# Designing an antibody Fv against a MerR-type helix-turn-helix protein

The target is a MerR-type helix-turn-helix protein from Chloroflexota, possibly a single domain of it. The site is an exposed loop and the acidic helical surfaces beside it. All structures and binding outcomes here are predictions, untested by experiment.

Target: MPIRINGSIYYRTAEAARIAGVSRSTLLRWVEKGIIEDTPRRDRRGWRLFTEEAVKEIKREASTVEESEQCGRVSGRQ

Starting Fv: VH: QVQLVQSGAEVKKPGSSVKVSCKASGGSFNDYSIIWVRQAPGQGLEWMGRIIPISGNTNYAQKFQGRVTITADKSTTTAYMELSSLRSEDTAVYYCARTDPRKFKEGYPDWGQGTLVTVSS VL: DIQMTQSPSTLSASVGDRVTITCRASQSIDEYLAWYQQKPGKAPKLLIYKASNLQSGVPSRFSGSGSGTEFTLTISSLQPDDFATYYCQQLFLSPKTFGQGTKLEIK

Numbering runs sequentially along each chain rather than by an antibody scheme. Binder residues are marked heavy-chain or light-chain; all others belong to the target, whose loop spans G34 to R41.

## CDR-H2 and the light-chain rim

Round 1 combines heavy-chain N59L with light-chain D30N and Y32S. Heavy-chain N59 grazes E53 and E57, while light-chain D30 brushes P40 and Y32 rests against it. The variant is predicted to underperform the starting design and is dropped. It has no reliable pose. Losing an aromatic ring beside proline may hurt, but the replacements cannot be separated.

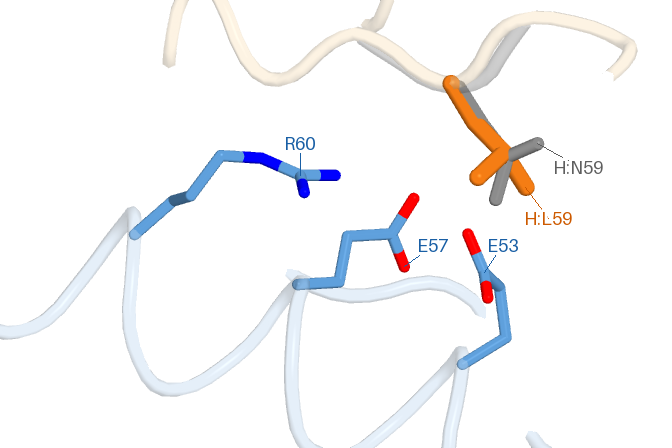
Heavy-chain N59L, overlaid on the earlier pose near E53, E57 and R60, with the old side chain gray, the new one orange and target residues blue. Throughout, dashed lines are the polar contacts of just the one model drawn; a bond that most other predictions lack is treated as absent in the text.

Round 2 tries heavy-chain I52V, where isoleucine lies against I36 and E37. This weakens predicted binding and is set aside. The complex cannot be placed with confidence, which suggests that even one carbon's worth of packing matters here.

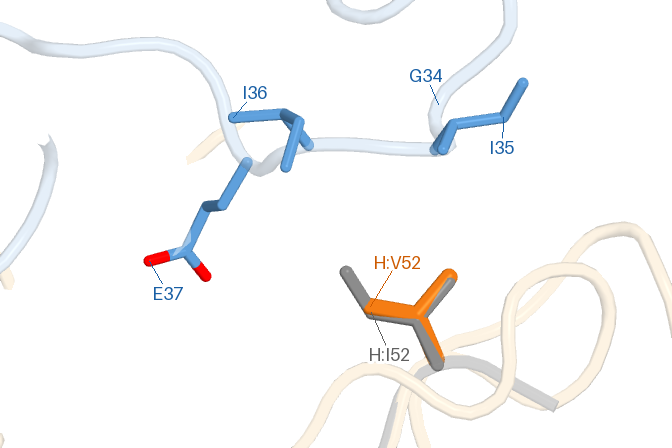
Heavy-chain I52V, overlaid on the earlier pose beside I35, I36 and E37.

Round 3 makes heavy-chain I52S, N57L and F104E. That isoleucine meets I36 and E37, the asparagine skims I35, I36, E57, R60 and E61, and the phenylalanine covers E37 through P40. The set is likely a setback and is not kept. No dependable pose emerges; lost packing and a new negative charge near E37 and D38 are both plausible causes.

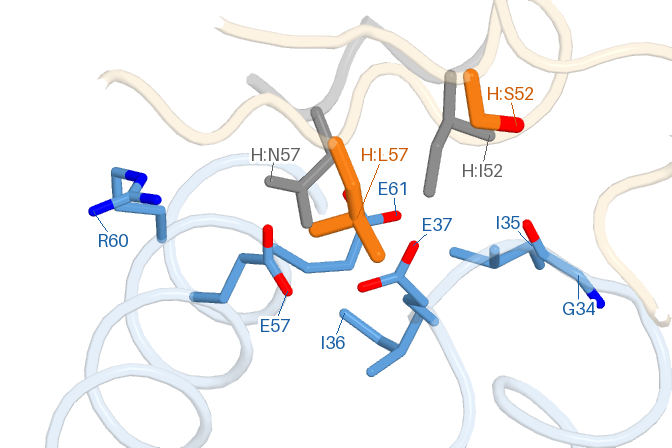
Heavy-chain N57L and I52S, overlaid on the earlier pose near I35, I36, E37, E57 and R60.

Round 4 pairs light-chain Y32F and F92W. Both original rings contact P40, and the latter also meets R41. The modelled association seems to improve, making this the best design so far. The new rings keep those contacts, and the tryptophan's backbone hydrogen-bonds to R41. Heavy-chain P101 gains contact with E37 as heavy-chain F104 loses it. A broader ring may seat the loop better, though credit belongs to the pair.

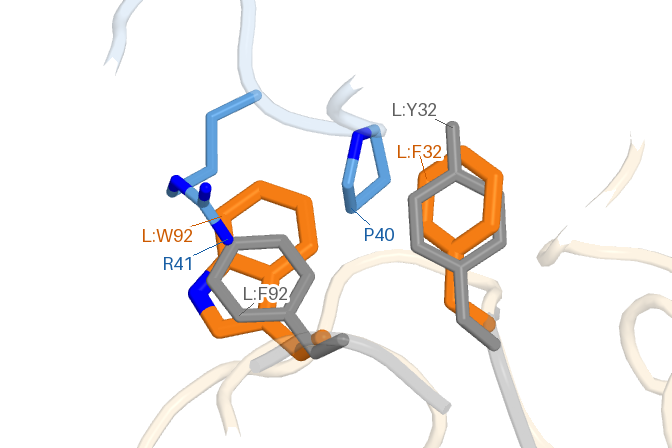
Light-chain F92W and Y32F beside P40 and R41.

## The ends of the loop and the acidic patch

Round 5 combines heavy-chain R102K, whose arginine lies along E32 and G34, with light-chain L93W, whose leucine contacts R41. The variant is predicted to fall far below the best design so far and is discarded. Its pose is uncertain. Lysine lacks arginine's flat guanidinium group and tryptophan may crowd R41, so either could be responsible.

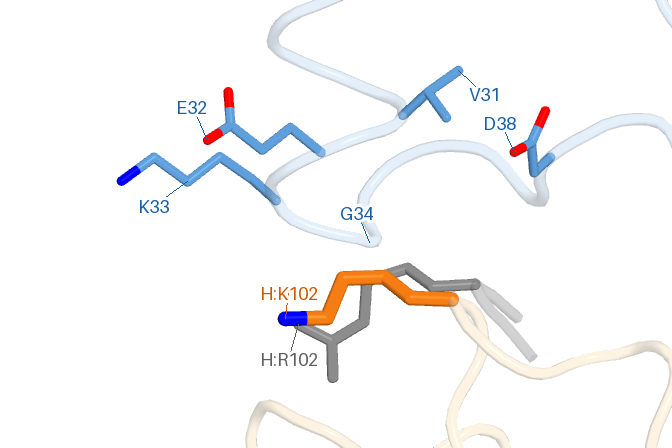
Heavy-chain R102K near E32, K33 and G34.

Round 6 tests heavy-chain N57Y, where asparagine lightly touches I36, E57, R60 and E61. Predicted binding weakens sharply, so asparagine stays. No convincing pose results, perhaps because tyrosine is too long for the space between loop and helix.

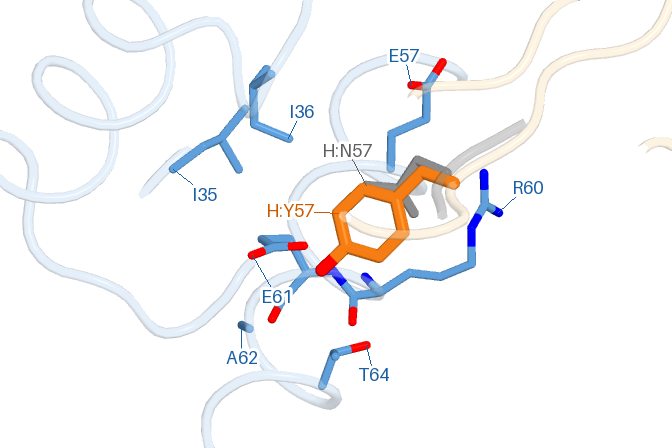
Heavy-chain N57Y, overlaid on the earlier pose near I36, E57, R60 and E61.

Round 7 makes heavy-chain R50F and N59S. The arginine forms salt bridges with E37 and E57, and the asparagine grazes E53 and E57. The pair is likely a major setback and is rejected. The pose is unresolved. Removing a positive charge between two glutamates is the more obvious suspect, although it is not isolated.

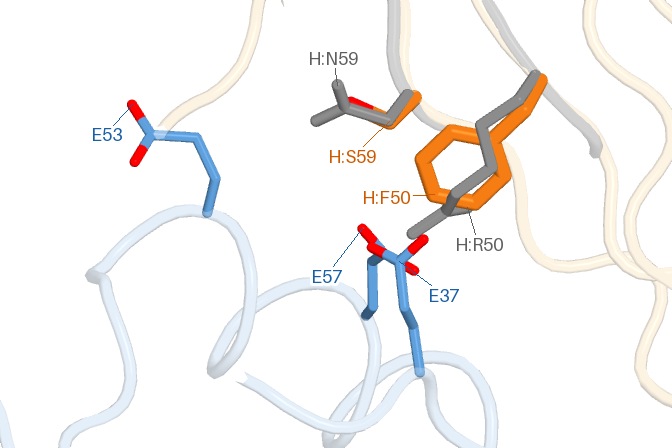
Heavy-chain R50F and N59S, overlaid on the earlier pose near E37, E53 and E57.

Round 8 introduces light-chain K96Y, replacing a lysine that forms a salt bridge with E37. The modelled association seems to improve greatly, and this becomes the best design so far. Tyrosine both hydrogen-bonds to E37 and presses against it, and heavy-chain F104 regains its E37 contact. With heavy-chain R50 already supplying charge, a rigid donor may suit this glutamate better than a flexible cation.

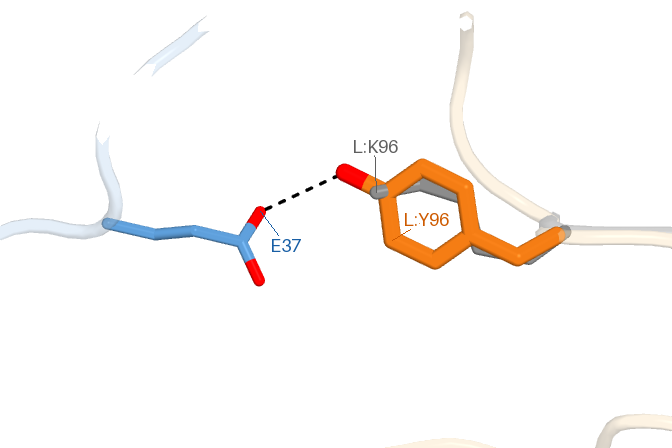
Light-chain K96Y beside E37.

Round 9 tries heavy-chain N57H. The asparagine now lies against E57 and hydrogen-bonds to its backbone and to R60. The variant is predicted to roughly match the best design so far and is not adopted. Histidine contacts E57, R60 and E61 and hydrogen-bonds to E61, while heavy-chain I52 loses contact with I35 and light-chain Y96 loses its packing against E37. Gains and losses apparently cancel, with the compact polar ring fitting where tyrosine may not.

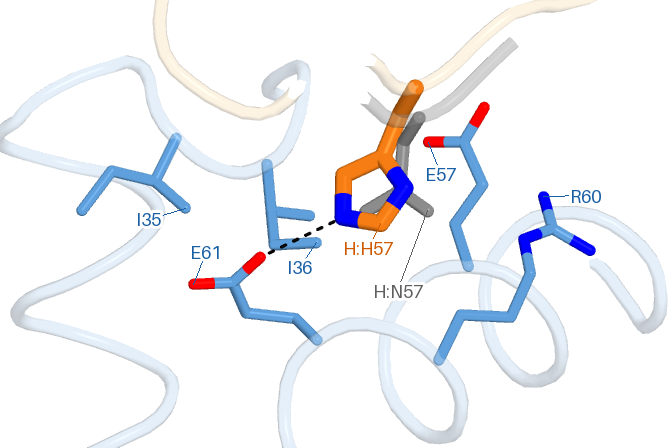
Heavy-chain N57H near E57, R60 and E61.

## The heavy-chain grip on E32 to I35

Round 10 combines heavy-chain I54V, P101A and R102K. The isoleucine contacts I35, the proline sits against G34 with a backbone hydrogen bond to D38, and the arginine spans E32, K33 and G34. Together they greatly weaken predicted binding and are dropped. No trustworthy pose remains. Losing proline could loosen CDR-H3, but its share is unknown.

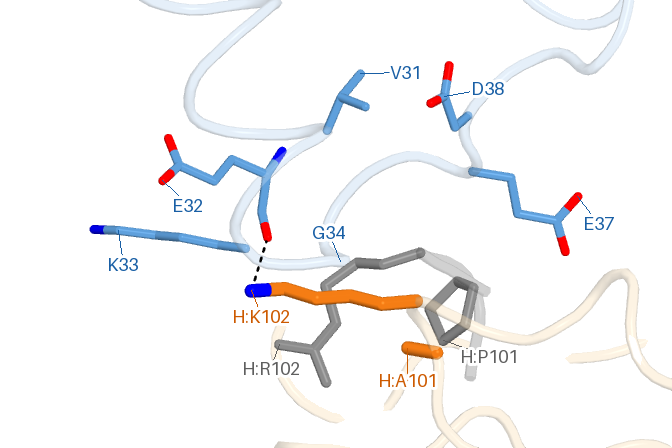
Heavy-chain R102K and P101A near E32, K33, G34 and D38.

Round 11 makes only heavy-chain I54V and R102K, again at the contacts with I35 and E32 through G34. This is likely a large setback and is not retained. Valine still reaches I35, but lysine keeps only G34, and light-chain Y96 no longer presses against E37. The lost contacts point toward the arginine replacement, though it is never tested alone.

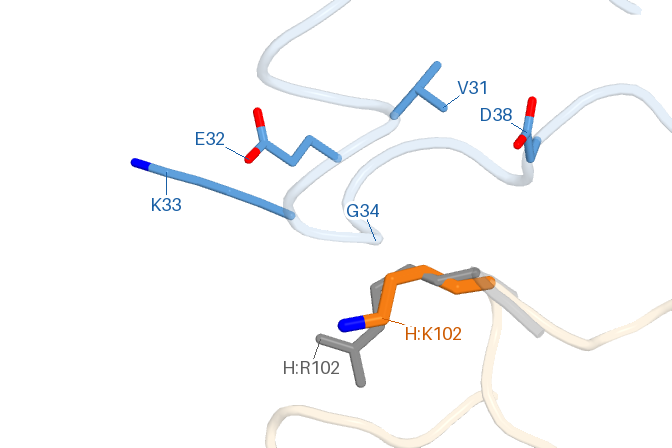
Heavy-chain R102K near E32, K33 and G34.

## Around E37 and P40

Round 12 tests light-chain Y96L, where tyrosine hydrogen-bonds to E37 and lies against it. The modelled association seems to deteriorate, so tyrosine stays. Leucine makes no lasting target contact, suggesting that this position needs reach and a donor rather than hydrophobicity alone.

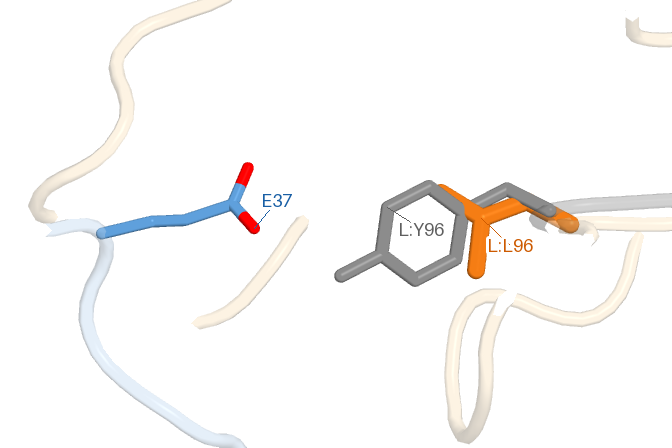
Light-chain Y96L beside E37.

Round 13 joins heavy-chain I52V and R102E with light-chain L91F. The isoleucine contacts I35 and E37, the arginine covers E32 through G34, and the leucine brushes P40. The variant is predicted to trail the best design so far by a wide margin and is discarded. It has no credible pose. The valine is already unfavorable alone, and glutamate near E32 may add repulsion.

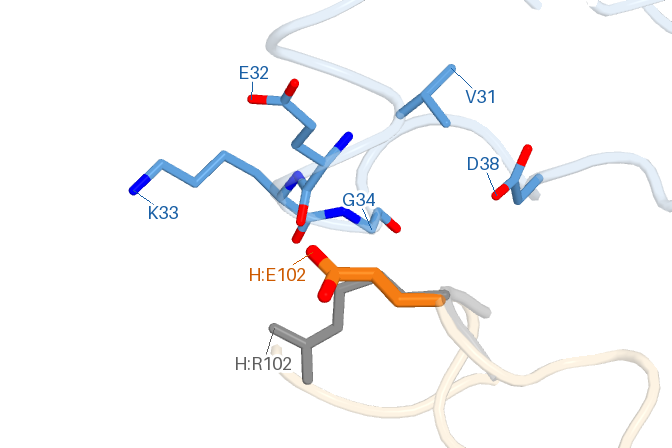
Heavy-chain R102E, overlaid on the earlier pose near E32, K33 and G34.

Round 14 tries heavy-chain R50K. The arginine lies against E37 and forms salt bridges with both E37 and E57. The replacement severely weakens predicted binding and is rejected. Lysine holds only E57, and light-chain Y96 loses its packing against E37. Charge alone appears insufficient: arginine's longer, forked side chain can span both glutamates.

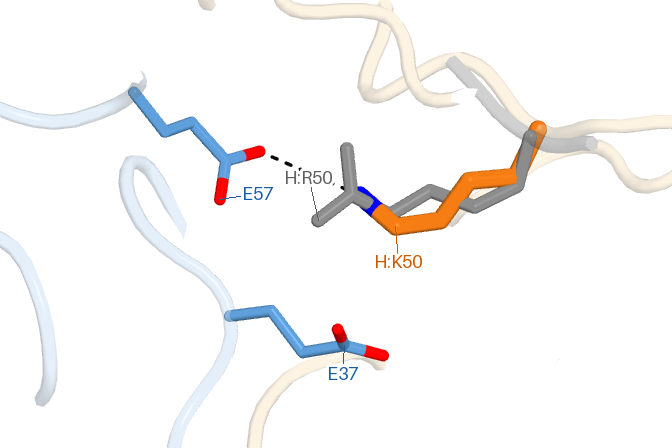
Heavy-chain R50K near E37 and E57.

Round 15 combines heavy-chain F104S and K105Y with light-chain L93I. The phenylalanine covers E37 through P40, the lysine has no stable target contact, and the leucine skims Y10, R41 and T51. The set is likely an improvement and is kept. Serine touches and hydrogen-bonds to E37, tyrosine takes over T39 and P40, and isoleucine settles against T51. Dividing phenylalanine's job between a small donor and a neighboring ring may explain the gain, but no replacement is isolated.

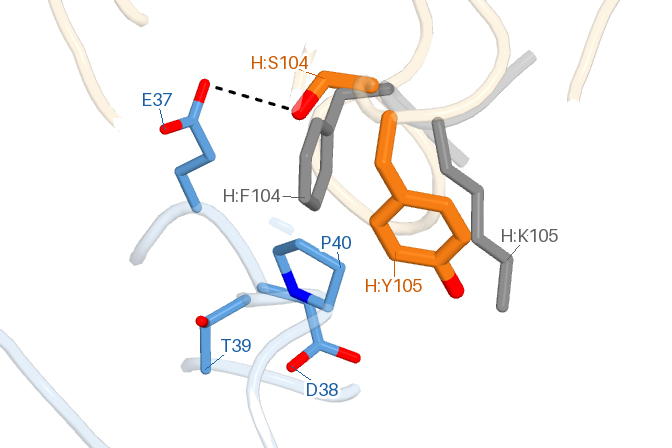
Heavy-chain F104S and K105Y beside E37, D38, T39 and P40.

## What the target wants

The best design overall carries heavy-chain F104S and K105Y and light-chain Y32F, F92W, L93I and K96Y. It is predicted to bind far better than the start, with a confidently modelled interface.

Final Fv: VH: QVQLVQSGAEVKKPGSSVKVSCKASGGSFNDYSIIWVRQAPGQGLEWMGRIIPISGNTNYAQKFQGRVTITADKSTTTAYMELSSLRSEDTAVYYCARTDPRKSYEGYPDWGQGTLVTVSS VL: DIQMTQSPSTLSASVGDRVTITCRASQSIDEFLAWYQQKPGKAPKLLIYKASNLQSGVPSRFSGSGSGTEFTLTISSLQPDDFATYYCQQLWISPYTFGQGTKLEIK

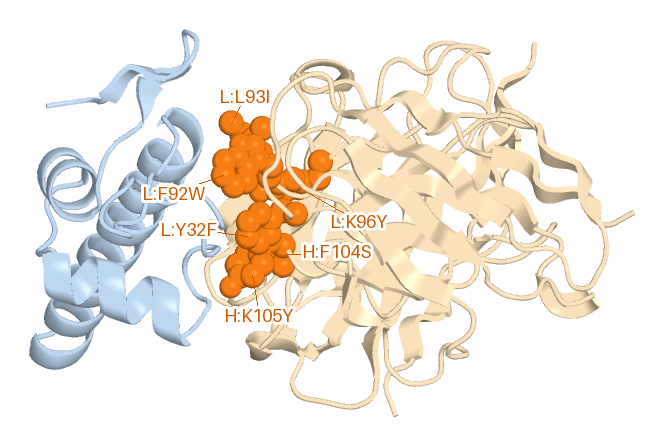
The final complex, with the target pale blue, the binder pale orange and side chains that differ from the start as orange spheres.

The predictions favor surrounding E37 with heavy-chain R50, which also reaches E57, and hydroxyl donors at light-chain Y96 and heavy-chain S104. Around P40 they favor aromatic rings: light-chain F32 and W92 and heavy-chain Y105. The best models also keep heavy-chain I52 and I54 against I35, heavy-chain P101 and R102 along E32 to G34, and light-chain I93 against T51. Heavy-chain position 57 accepts a compact polar residue, asparagine or histidine.

They disfavor shortening heavy-chain I52, putting tyrosine at heavy-chain 57, swapping heavy-chain R50 for lysine, and using leucine or lysine at light-chain 96. Replacing heavy-chain R102 or adding acidic residues along the target loop also looks unfavorable, though that evidence comes only from combined replacements.